The target is a bacterial DUF5678 domain-containing protein. Its binding site spans helices, strands and loops, and combines nonpolar side chains with several lysines and glutamates.

Target sequence: MYKTKFSNDEYFRKNFTELVNKYGGLWIAIAGGKKVMVGPKHMLSEMFKKARKKFPGDTPLISPIPKKEEIQCIL

The starting binder is a nanobody (VHH): QVQLVESGGGLVQAGGSLRLSCAASGFTSSIFMEWWYRQAPGKEREWVAAINVENGRTWYADSVKGRFTISRDNAKNTVYLQMNSLKPEDTAVYYCNVDVDDDDDPFKEYWGQGTQVTVSA

Numbering is sequential along each chain and follows no antibody scheme. All structures and binding outcomes come from prediction, not measurement. Each variant is compared with its parent sequence, the best design up to that point.

## Variant 1: F32L

Binder F32, in CDR1, rests against target M37 and K50. With F32L, the predicted interaction loses strength against the parent sequence. No reliable pose emerges, but the smaller leucine may fit less well among these particular neighbours. The mutation is dropped.

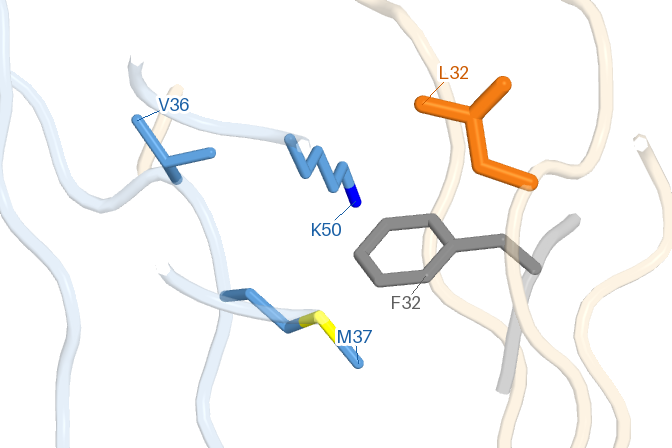
F32L beside target V36, M37 and K50, with the old side chain gray, the new one orange and target residues blue. Only one of the repeated predictions is pictured each time, with dashes for its possible hydrogen bonds; the text goes by what most predictions agree on, which may be fewer bonds.

## Variant 2: W59M and D99I

In CDR2, W59 covers target P40, H42 and M43 and hydrogen-bonds to H42; in CDR3, D99 hydrogen-bonds to target Y23. The pair rates as a setback for predicted binding and is discarded. The pose is uncertain, and losing either the broad ring or the carboxylate could be responsible.

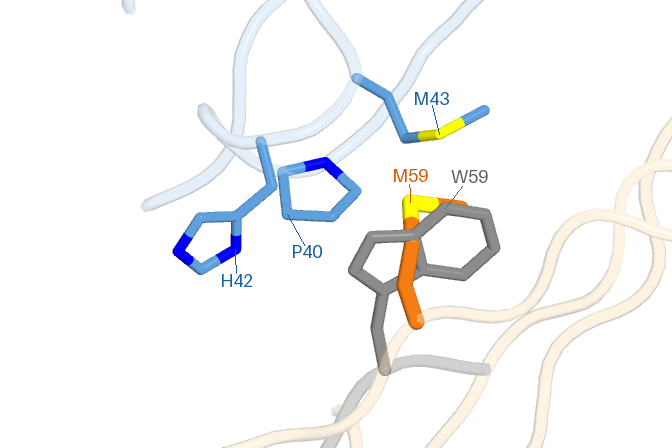
W59M beside target P40, H42 and M43.

## Variant 3: N55D

N55, in CDR2, hydrogen-bonds to target E46. Once N55D is introduced, the nanobody is predicted to bind more weakly, so asparagine stays. The variant cannot be placed reliably, but aspartate lacks the amide donor and probably repels the glutamate.

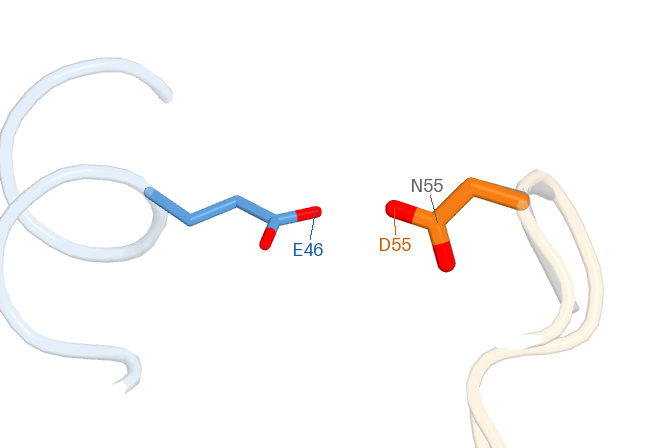
N55D near target E46, with the variant overlaid on the parent's pose.

## Variant 4: E109Y

E109, in CDR3, lies against target K22 and forms a salt bridge with it. The E109Y variant keeps the predicted strength of the parent sequence and is not adopted. Tyrosine still contacts the lysine, so packing may offset the lost charge pair.

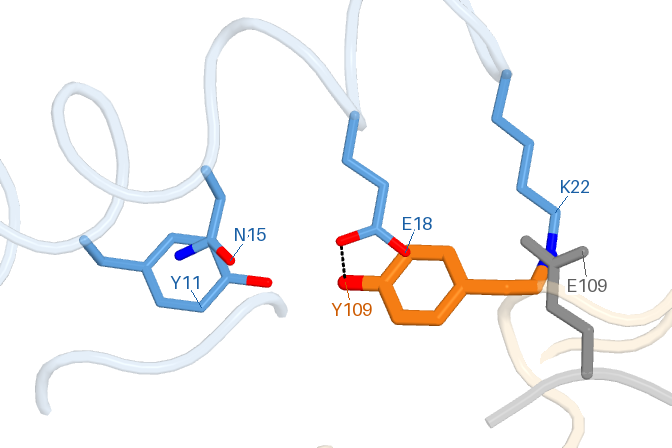
E109Y beside target Y11, N15, E18 and K22.

## Variant 5: W59T

This mutation replaces only the CDR2 tryptophan that meets target P40, H42 and M43. W59T counts as a loss for predicted binding and is dropped. No dependable pose results, but threonine is probably too small to cover this surface.

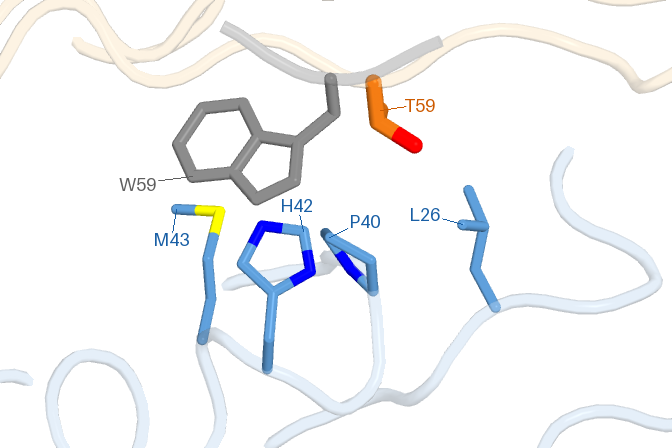
W59T beside target L26, P40, H42 and M43.

## Variant 6: N52V and E109D

N52, in CDR2, hydrogen-bonds to target E46, while binder E109 pairs with target K22. With both mutations, the nanobody becomes a tighter predicted binder and the new parent sequence.

V52 grazes target M43, and D109 retains the salt bridge. Binder W35 and W47 gain packing against target Y23, as does binder Y37 against target K22. Binder W59 loses its packing with target H42, and F107 with target E18 and L19. The binder may settle into a better overall fit, though neither mutation can be credited alone.

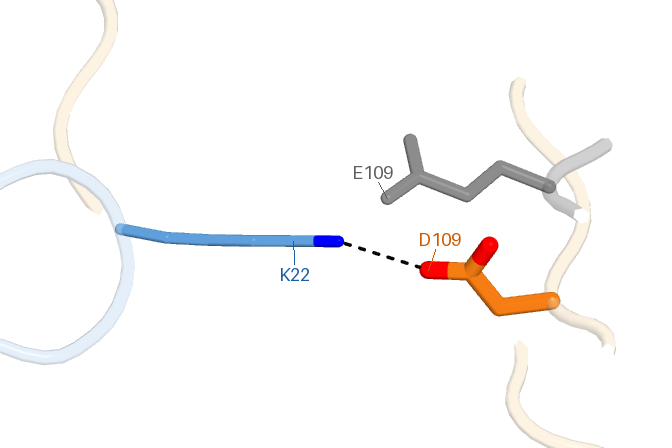
E109D near target K22, with the old binder overlaid on the new pose.

## Variant 7: W35F and R57K

W35, in CDR1, contacts target Y23, L26 and V38. R57, in CDR2, lies along target M43 and forms a salt bridge with E46. The variant's predicted interaction is far weaker than the parent's, and it is discarded. With no trustworthy pose, the cause could be the smaller ring, the loss of arginine's reach and hydrogen bonding, or both.

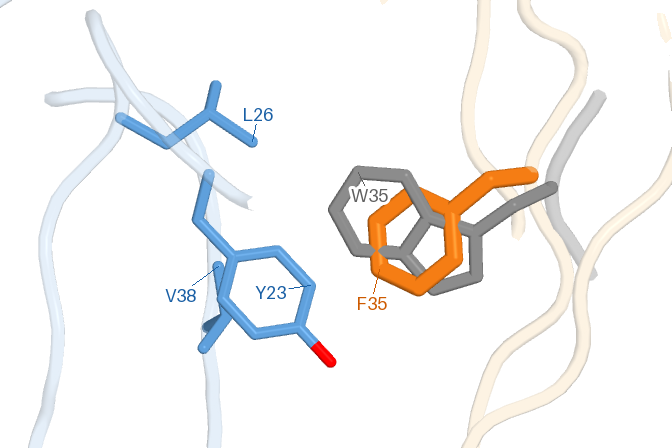
W35F beside target Y23, L26 and V38.

## Variant 8: M33V

M33, in CDR1, sits against target M37. M33V rates as a large gain for predicted binding and is carried forward. Valine makes no persistent target contact, so the contacts do not explain the gain. A compact, branched residue may relieve crowding or support the loop.

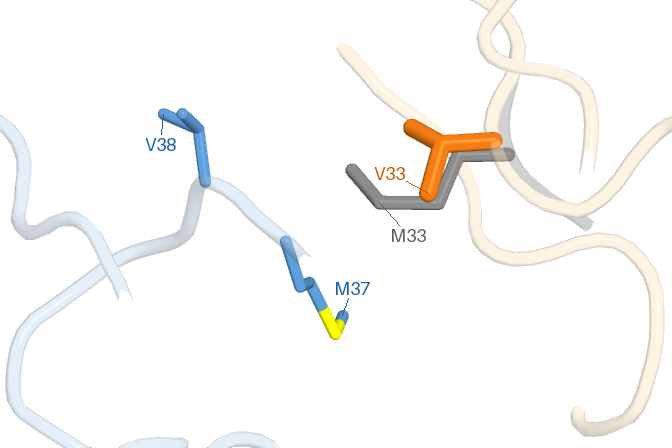
M33V beside target M37 and V38.

## Variant 9: D103Y

D103, in CDR3, only brushes target K34 and K54. Once D103Y is introduced, predicted binding is neither tighter nor weaker, and the parent stands. Tyrosine lies against target K34, K54 and F55, but this packing may merely offset the loss of a negative charge near lysines.

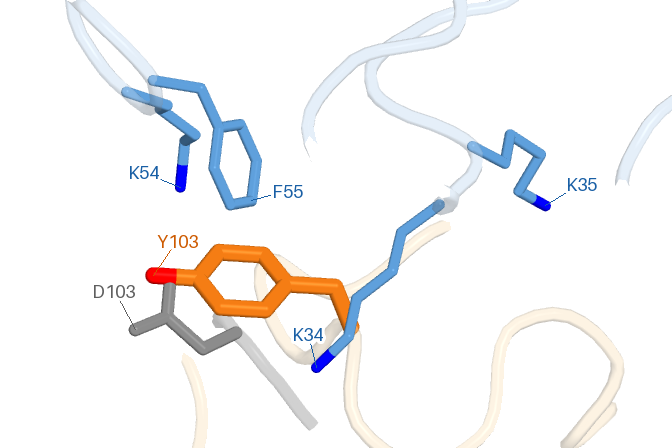
D103Y beside target K34, K35, K54 and F55.

## Variant 10: F32L

Binder F32 still contacts target M37 and K50, now in a parent carrying M33V, N52V and E109D. With F32L, the predicted interaction gains strength, and the mutation is kept. Leucine preserves both contacts, binder V52 settles against target M43, and binder D102 gains a salt bridge to target K54. The reversal from variant 1 suggests that the intervening mutations, perhaps the adjacent M33V, alter what fits here.

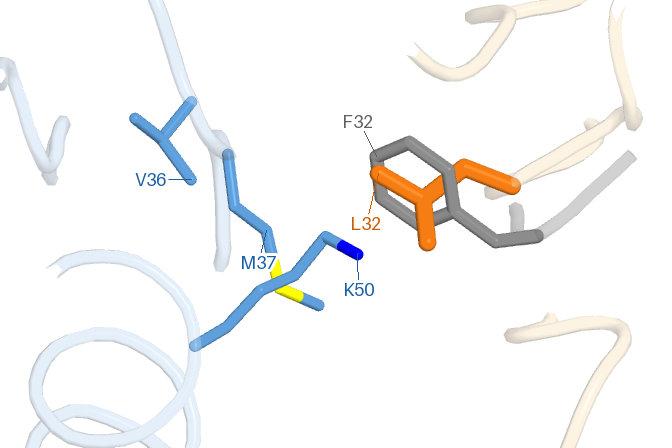
F32L beside target V36, M37 and K50.

## Variant 11: D102S and D103Y

In CDR3, D102 pairs with target K54, while D103 has no stable partner. The combination is neutral for predicted binding and is not kept. S102 forms a backbone hydrogen bond with target K54; Y103 forms one with target K34 and leans on K54. These may compensate for the lost salt bridge.

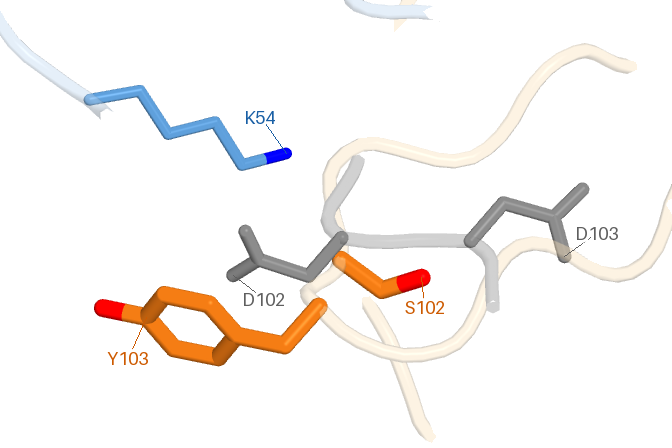
D102S and D103Y near target K54, with the old binder overlaid on the new pose.

## Variant 12: V52L and P106D

Binder V52 contacts target M43, and P106, in CDR3, contacts target K35. With both mutations, the nanobody is expected to bind about as tightly as before, so the parent stays. L52 reaches target M37 as well as M43, while D106 keeps the K35 contact and hydrogen-bonds to target Y11. The added contacts bring no evident net benefit.

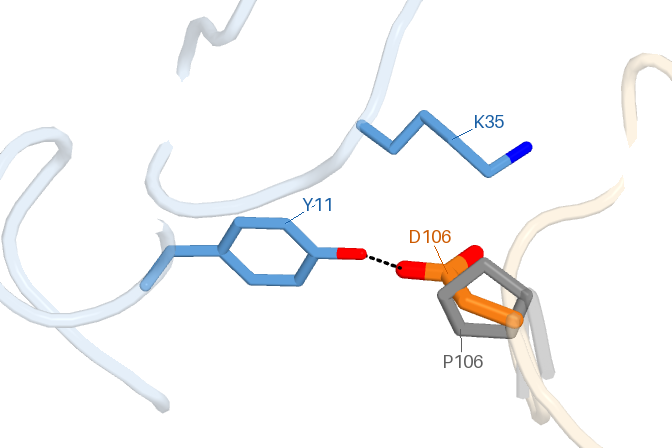
P106D beside target Y11 and K35.

## Variant 13: P106R

Arginine replaces the CDR3 proline that touches target K35. The predicted interaction matches that of the parent, which is retained. R106 finds no lasting contact. Binder K108 gains a salt bridge to target E18 and a backbone hydrogen bond to K22. However, binder D109 approaches the like-charged E18, and F107 leaves target N15 and E18. These changes may cancel.

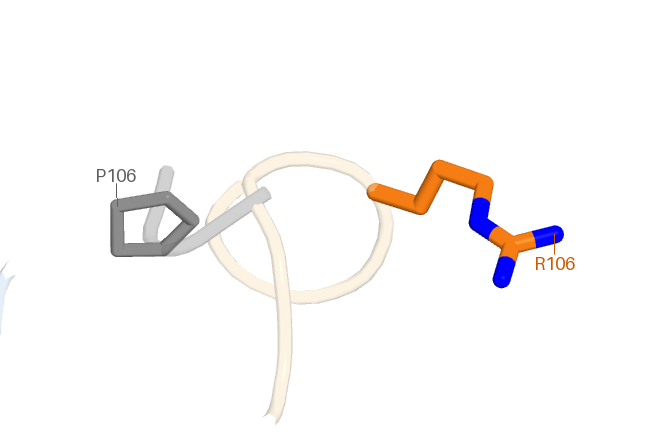
P106R, with the old binder overlaid on the new pose and no target residue near enough to draw.

## Variant 14: N97H

N97, in CDR3, hydrogen-bonds to target K22. N97H rates as neutral for predicted binding and is not adopted. Histidine keeps the bond and adds packing against that lysine. Possibly offsetting this, binder D102 loses its bridge to target K54, F107 leaves target N15 and E18, and D109 nears target E18.

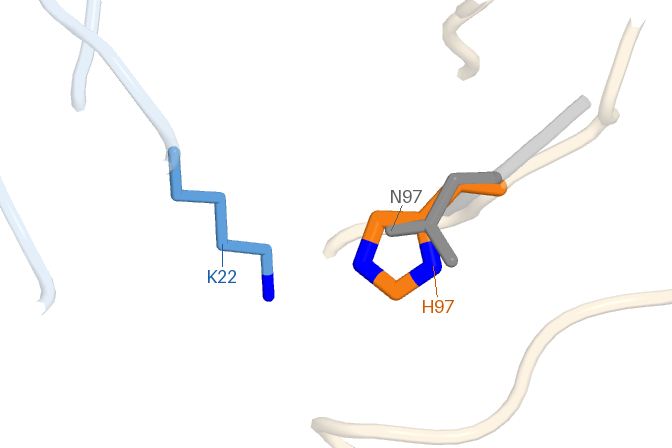
N97H beside target K22.

## Variant 15: D99S and F107H

Binder D99 contacts and hydrogen-bonds to target Y23 and forms a salt bridge with K35. F107, also in CDR3, covers target Y11, N15, E18 and L19. Once both are mutated, the nanobody becomes a far weaker predicted binder and is discarded. Its pose is unresolved. Losing the aspartate's polar bonds, the phenyl ring's packing or both could explain the drop.

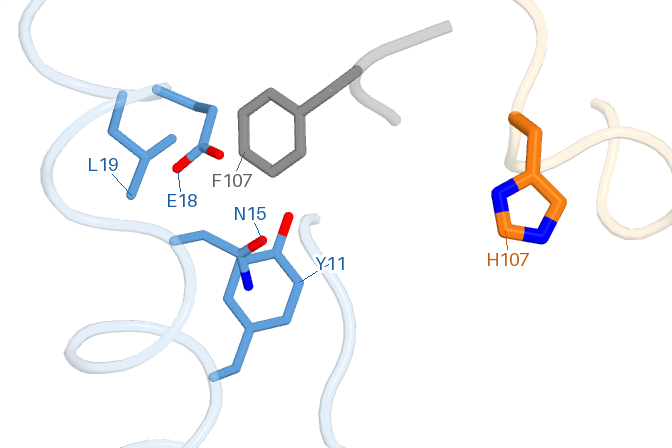
F107H near target Y11, N15, E18 and L19, with the variant overlaid on the parent's pose.

## Variant 16: R57L and D109S

Binder R57 contacts target M43 and pairs with E46, while binder D109 pairs with target K22. The predicted interaction loses strength, and the parent stands. L57 still meets M43 and S109 skims K22, but both salt bridges disappear. Since E109Y is tolerated in variant 4, the arginine is the likelier cause, although it is not tested alone.

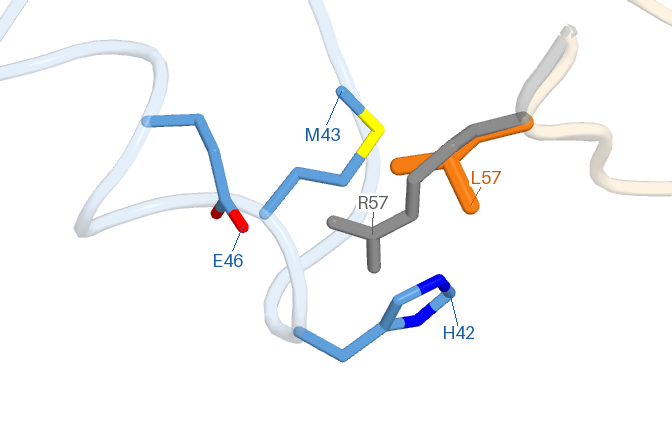
R57L beside target H42, M43 and E46.

## Variant 17: P106M

Methionine replaces the binder proline next to target K35. P106M counts as neutral for predicted binding and is not kept. M106 has no consistent partner, binder D102 loses its bridge to target K54, and binder D109 nears target E18 as F107 leaves it. The lost contacts appear to contribute little.

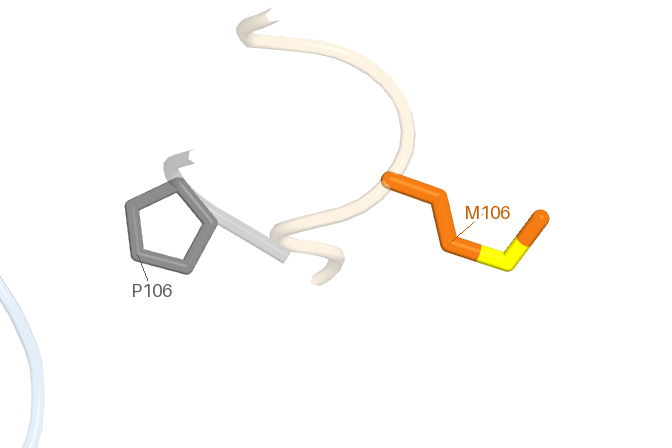
P106M, with the old binder overlaid on the new pose and no target residue near enough to draw.

## Variant 18: F107R

Binder F107 lies across target Y11, N15, E18 and L19. With F107R, predicted binding is neither tighter nor weaker, and the parent is unchanged. Arginine contacts only E18. In possible compensation, binder D103 forms a salt bridge with target K35, D104 meets target K34, and P106 meets target N15. This tolerance points toward D99S in variant 15, though histidine may behave differently from arginine.

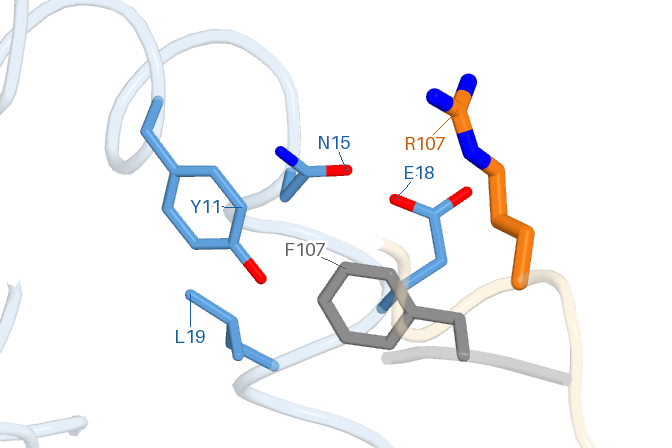
F107R beside target Y11, N15, E18 and L19.

## Variant 19: P106D

The binder proline against target K35 becomes aspartate, this time without V52L. The variant keeps the parent's predicted strength and is not adopted. D106 contacts target Y11, and binder D102 loses its bridge to target K54. Position 106 appears indifferent to the chemistries tried.

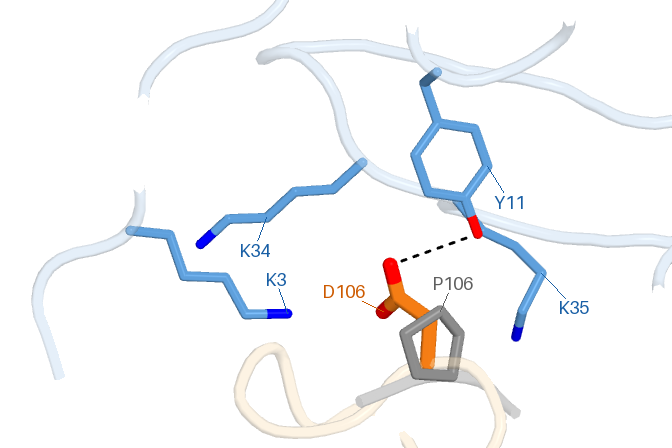
P106D beside target K3, Y11, K34 and K35.

## Final design and interface preferences

The best design is variant 10, which carries F32L, M33V, N52V and E109D and is predicted to bind far better than the start.

Final sequence: QVQLVESGGGLVQAGGSLRLSCAASGFTSSILVEWWYRQAPGKEREWVAAIVVENGRTWYADSVKGRFTISRDNAKNTVYLQMNSLKPEDTAVYYCNVDVDDDDDPFKDYWGQGTQVTVSA

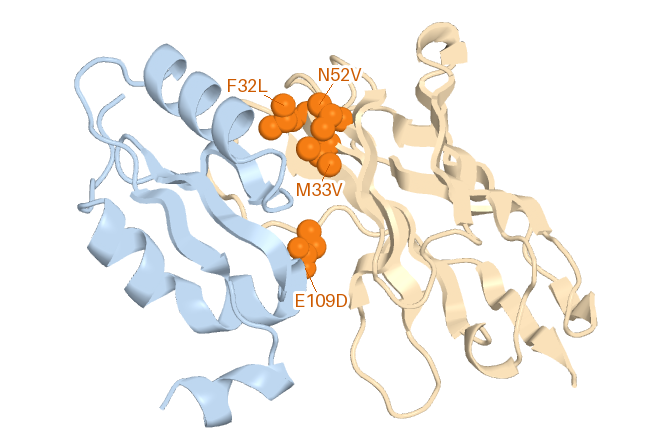
The final complex, with the target pale blue, the binder pale orange and side chains that differ from the start as orange spheres.

The predictions favor large aromatic residues over the target's nonpolar surface: binder W59 on target G39, P40 and M43, and probably W35 on target Y23, L26 and V38. Framework Y37 and W47 extend this interface but are untested. Nearby, they favor valine at binder position 33, an aliphatic residue at 52 (introduced alongside E109D) and, in that background, leucine at 32.

They also favor complementary polar groups. Target E46 is best met by a hydrogen-bond donor at binder position 55 and probably arginine at 57. The target's lysines face an acidic CDR3, in which D99 appears most important, although it is only mutated in pairs. Binder positions 97, 102, 103, 106, 107 and 109 each tolerate at least one substitution, and extra contacts there do not reliably help.

The predictions disfavor an acid at 55, a small residue at 59, and the paired mutations that remove W35, R57 or D99. As F32L shows, a mutation disfavored in one parent can be worth retesting after its surroundings change.